Engineer: The target is a bacterial response regulatory domain-containing protein.

Target sequence: MKILLVDDEKELVSTLAERLSLRDIEADWVTSGEEAIQNTESKTYDIAVLDVKMPKIGGIELKKKLEEKNPGLKYIFITGHGSEDDFKAASNEKGAEYYLVKPVNIDDLVIKMKEICLKKEQV

Starting nanobody, numbered sequentially along the chain: QVQLQESGGGLVQPGGSLRLSCAASGTLESIDLLGWYRQAPGKERELVASILSSGRINYAESVEGRFTISRDNVKNTLYLQMNSLKPEDTAMYYCRDILEDSWGQGTQVTVSS

Analyst: All structures and binding changes here are computed predictions, not measurements.

Engineer: Consider L33→H/R56→H in the binder. L33, in CDR1, rests on target Q38, while R56, in CDR2, lies against target E35 and hydrogen-bonds to Q38 and N39. Does the pair raise, lower, or preserve predicted binding?

Analyst: It lowers predicted binding sharply, leaving no reliable pose. Histidine is shorter than arginine and mostly uncharged, so it may not sustain those bonds, though either substitution could be responsible.

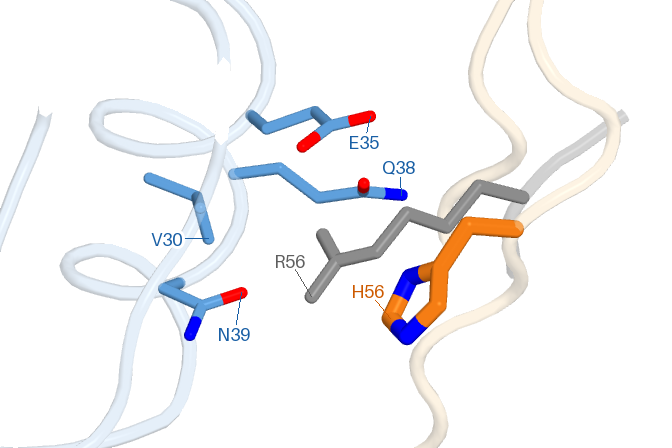
R56→H overlaid on the earlier pose near target V30, E35, Q38 and N39, with the old side chain gray, the new one orange and target residues blue. Dashes in these pictures mark polar contacts in a single prediction; the description keeps to bonds found in a majority of the models.

Engineer: Would you expect S50→G/I51→G in CDR2 to help engagement? S50 hydrogen-bonds to target Q38, including a backbone bond, and I51 only grazes it.

Analyst: No, it should greatly hinder engagement. The model cannot place the binder confidently. The serine hydroxyl is gone, and adjacent glycines may loosen the strand facing Q38.

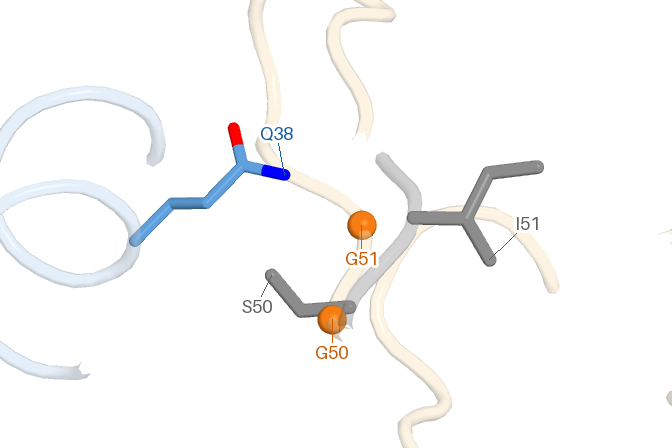
S50→G/I51→G overlaid on the earlier pose beside target Q38.

Engineer: Binder L33 and N58 both lean on target Q38, and N58 hydrogen-bonds to target S42. Does L33→F/N58→K improve predicted binding?

Analyst: No, predicted binding is far worse, with no dependable pose. Both replacements reach farther and might crowd Q38.

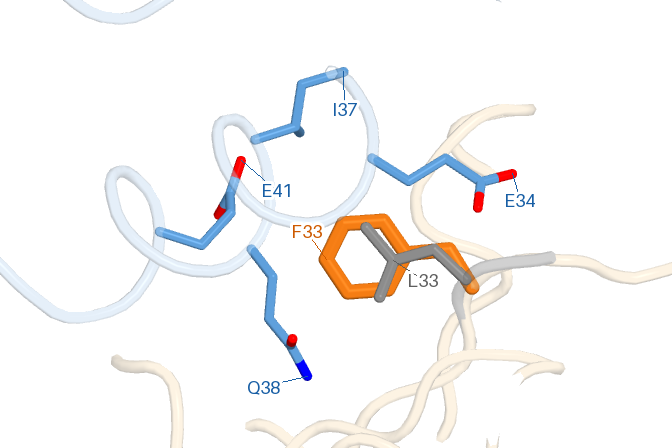
L33→F near target E34, I37, Q38 and E41.

Engineer: In CDR3, R96 forms a salt bridge with target E41 but sits near the like-charged target K69, and I98 rests against E41. Is the binder predicted to bind better or worse after R96→I/I98→F?

Analyst: Worse, the model suggests. F98 still meets E41, but I96 makes no lasting contact. The salt bridge is probably worth more than relief from K69, though the phenylalanine may also contribute.

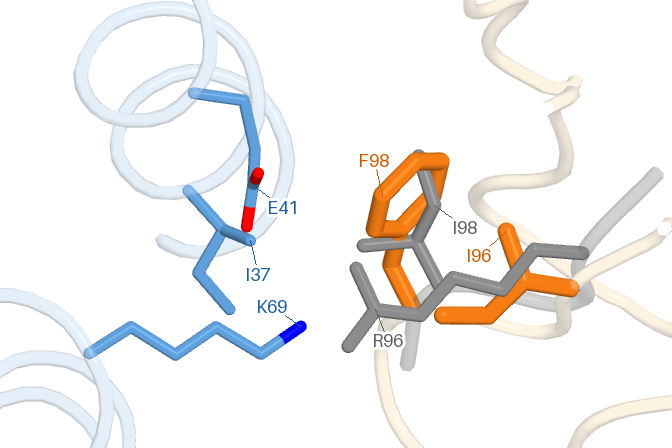
R96→I/I98→F near target I37, E41 and K69.

Engineer: Binder L52, in CDR2, covers target E34, E35 and Q38, while N58 meets Q38 and S42. Does L52→Y/N58→H disrupt the modelled association?

Analyst: Yes, predicted association is severely disrupted, and the pose becomes uncertain. Two rings may be too bulky against this target helix.

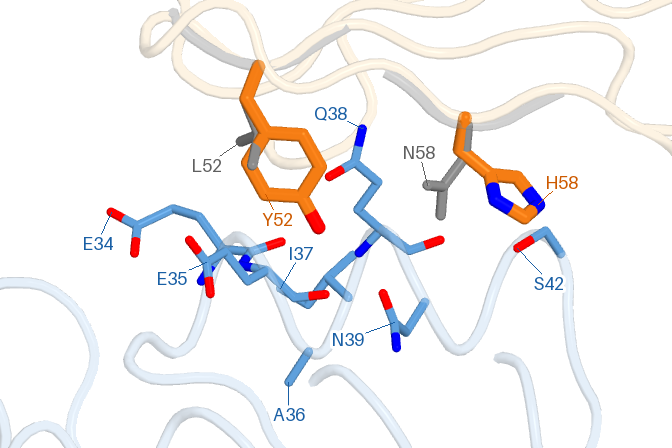
L52→Y/N58→H overlaid on the earlier pose along target E34, E35, Q38 and S42.

Engineer: Consider D32→L/L99→I. D32, in CDR1, lies near the target's similarly negative E34, and L99, in CDR3, touches target I37. Does this raise, lower, or preserve predicted binding?

Analyst: It raises predicted binding, and this becomes the running best. L32 brushes target E34, K56 and I57, while I99 keeps I37 and adds target I57 and K65. Less charge repulsion and broader nonpolar packing could both help.

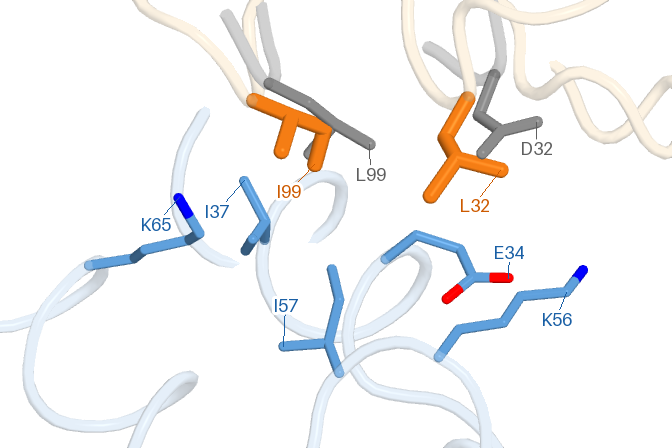
D32→L/L99→I among target E34, I37, K56, I57 and K65.

Engineer: Would you expect S50→D/R96→N to help the running best engage? Binder S50 hydrogen-bonds to target Q38, and R96 pairs with target E41.

Analyst: No, it should hinder engagement badly, and no convincing pose emerges. Adding a negative charge while removing a positive one probably suits this glutamate-rich helix poorly.

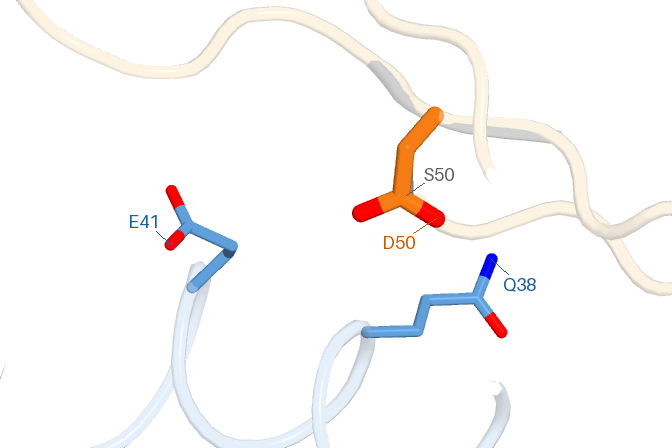
S50→D overlaid on the earlier pose near target Q38 and E41.

Engineer: Binder L32 skims target E34, K56 and I57, and L52 sits on E34, E35 and Q38. Does L32→W/L52→I improve predicted binding?

Analyst: No, it makes predicted binding much worse. W32 lies against K56 and I57, and I52 keeps leucine's partners. The contacts don't explain the drop.

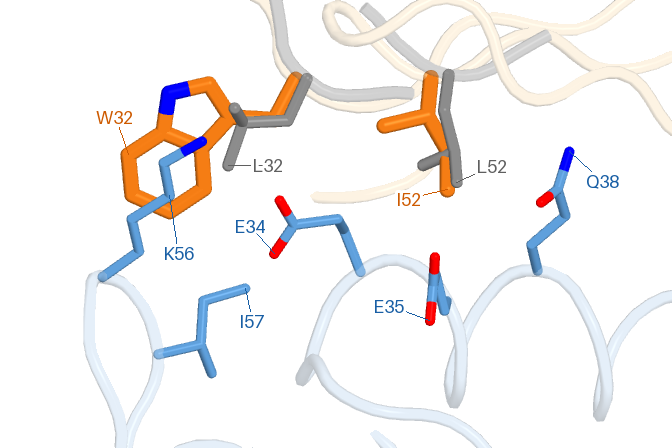
L32→W/L52→I near target E34, E35, Q38, K56 and I57.

Engineer: Is the binder expected to bind better or worse after L32→F/R56→G? L32 has those light contacts, and R56 reaches target E35, Q38 and N39.

Analyst: Much worse, by prediction, with no trustworthy pose. Glycine cannot supply arginine's side-chain bonds or its charge beside E35, a plausible cause, although F32 may share the blame.

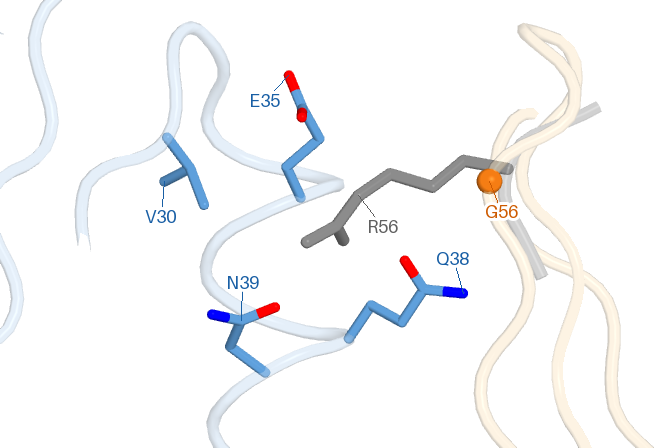
R56→G near target V30, E35, Q38 and N39.

Engineer: Does L32→S/L33→F disrupt the modelled association? In the running best, L32 grazes target E34, K56 and I57, and L33 nestles against I37 and Q38.

Analyst: Yes, heavily in the model, which settles on no clear pose. Serine gives up nonpolar surface, and phenylalanine may fit poorly where leucine sits.

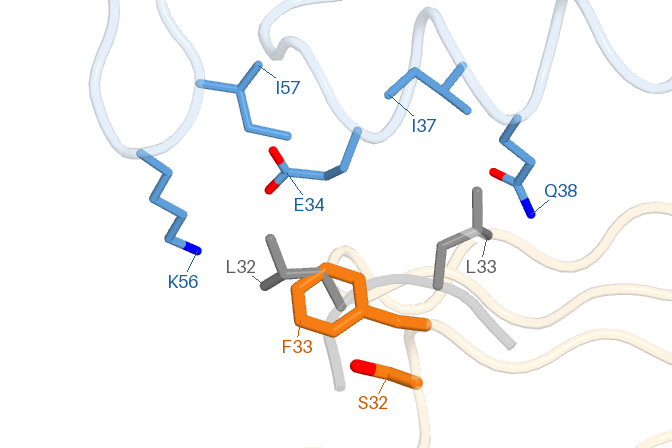
L32→S/L33→F overlaid on the earlier pose near target E34, I37, Q38, K56 and I57.

Engineer: Consider L28→I/L52→T. L28, in CDR1, has no consistent target contact, while L52 spans target E34, E35 and Q38. Does this raise, lower, or preserve predicted binding?

Analyst: It raises predicted binding, and both substitutions join the running best. I28 stays out of contact and T52 rests only on E34, but binder L32 now settles against target E34, K56 and I57. The smaller threonine may let CDR1 sit closer, though I28 could also reshape that loop.

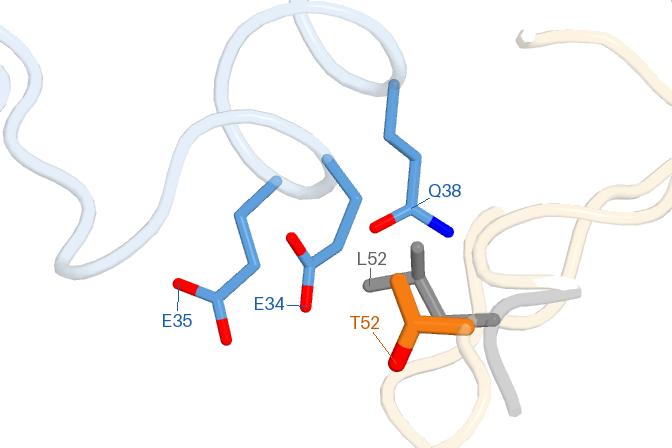
L52→T beside target E34, E35 and Q38.

Engineer: Would you expect T52→I/N58→R to help engagement? Binder T52 touches target E34, and N58 meets Q38 and hydrogen-bonds to S42.

Analyst: No, it should hinder engagement. I52 spreads over E34, E35 and Q38, while R58 keeps Q38 but loses the S42 bond. Either replacement may be too large, so wider contact need not mean a better fit.

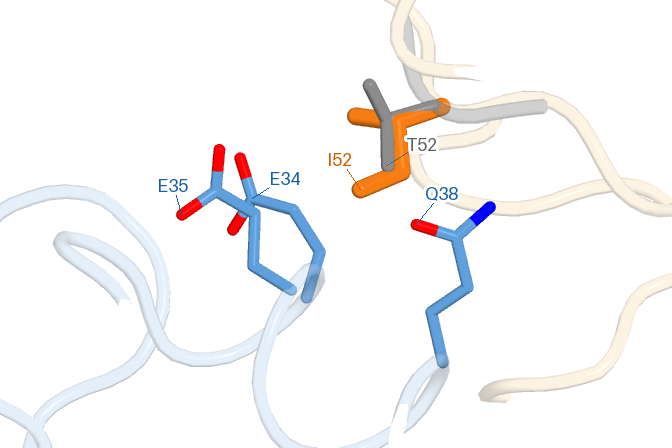
T52→I beside target E34, E35 and Q38.

Engineer: Binder T52 rests on target E34, and I99 now contacts E34, I37, I57 and K65. Does T52→S/I99→F improve predicted binding?

Analyst: No, predicted binding is far worse. S52 only skims E35 and Q38. F99 gains a backbone hydrogen bond to K65 but loses E34. Elsewhere, binder L47 meets target S42 and binder S54 bonds to E35, while L32 loses its packing on E34 and K56. Weaker packing around E34 may outweigh the gains.

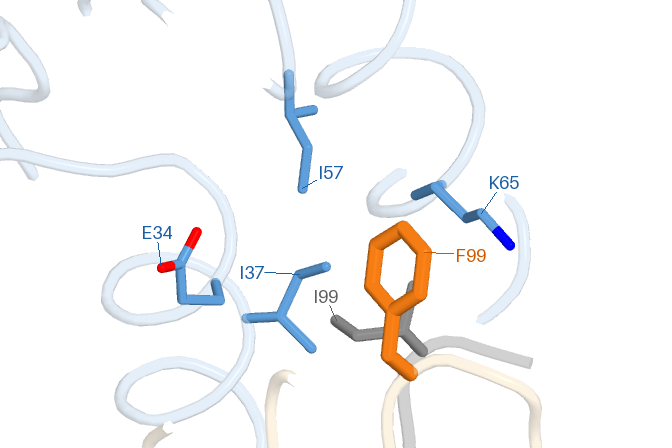
I99→F among target E34, I37, I57 and K65.

Engineer: Is the binder predicted to bind better or worse after S50→Y/D101→G? S50 hydrogen-bonds to target Q38, and D101, in CDR3, forms a salt bridge with target K69.

Analyst: Far worse, apparently, as the model finds no secure pose. Tyrosine probably overfills serine's space, and glycine cannot form the salt bridge.

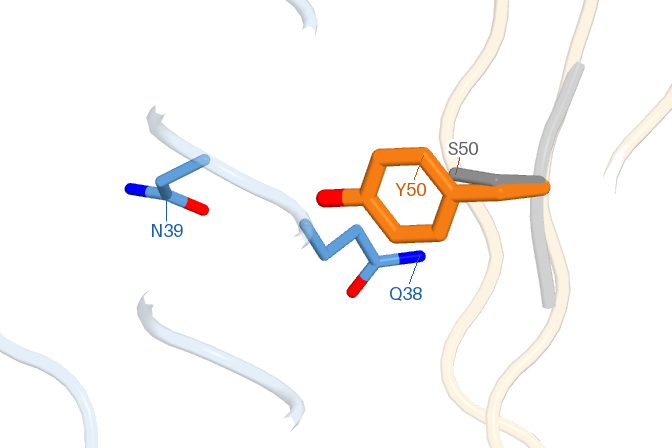
S50→Y overlaid on the earlier pose near target Q38 and N39.

Engineer: In CDR2, S53 just brushes target E34 and K56, while N58 meets Q38 and bonds to S42. Does S53→Q/N58→I disrupt the modelled association?

Analyst: No, predicted association is promoted, and this becomes the running best. Q53 hydrogen-bonds to target K56, and I58 packs against Q38 without the S42 bond. Glutamine's longer reach or isoleucine's compact nonpolar surface could explain it.

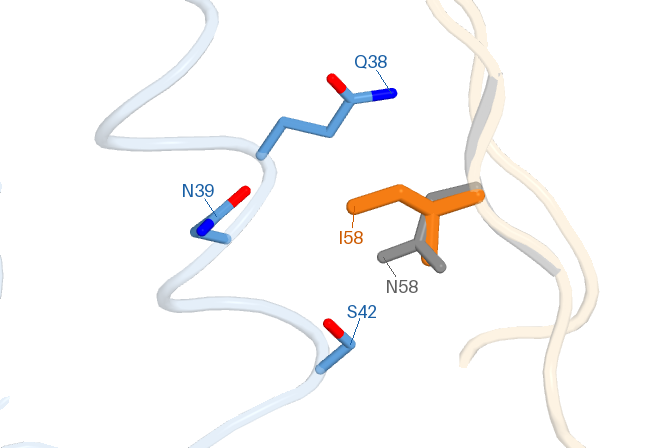
N58→I near target Q38, N39 and S42.

Engineer: Consider T52→S/I99→F on this new running best. T52 still touches target E34, and I99 contacts E34, I37, I57 and K65. Does it raise, lower, or preserve predicted binding?

Analyst: It lowers predicted binding steeply. S52 makes only glancing contact with E34, E35 and Q38, and F99 again bonds to K65 but leaves E34. That supports the value of packing on E34, without separating the two substitutions.

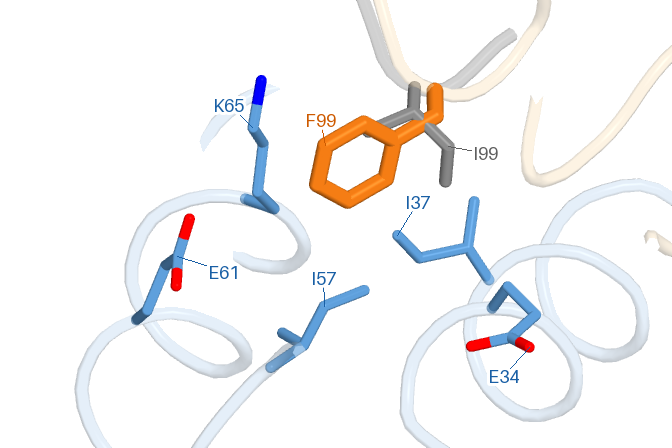
I99→F among target E34, I37, I57, E61 and K65.

Engineer: Which design comes out best overall?

Analyst: The one carrying L28→I/D32→L/L52→T/S53→Q/N58→I/L99→I. It is predicted to bind far better than the start, with a confidently modelled interface.

Final sequence: QVQLQESGGGLVQPGGSLRLSCAASGTIESILLLGWYRQAPGKERELVASITQSGRIIYAESVEGRFTISRDNVKNTLYLQMNSLKPEDTAMYYCRDIIEDSWGQGTQVTVSS

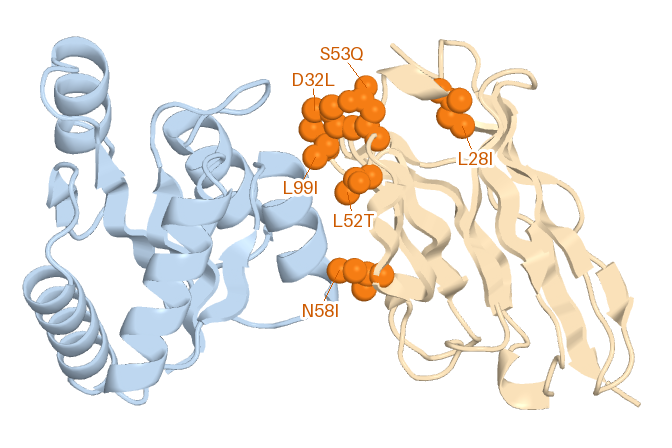
The whole final complex, with the target pale blue, the binder pale orange and side chains that differ from the start as orange spheres.

Engineer: What does this target want from a binder?

Analyst: The predictions favor a close fit to the target helix running from E34 to S42. Around target Q38, they favor binder S50 and R56 for hydrogen bonds, with L33 and I58 for packing. Target E41 takes a salt bridge from binder R96, a hydrogen bond from framework Y37, and packing from L47 and I98. Binder D101 pairs with target K69.

Toward target E34, I37, K56 and I57, they favor medium aliphatic side chains at binder 32 and 99, a compact threonine at 52, and a glutamine at 53 that reaches target K56.

They disfavor aromatic rings at binder 32, 33, 50, 52 and 99, negative charge at 32 or 50, long basic side chains at 58, and losing either R56 or R96. Every trial pairs two substitutions, so these preferences for individual positions remain inferences.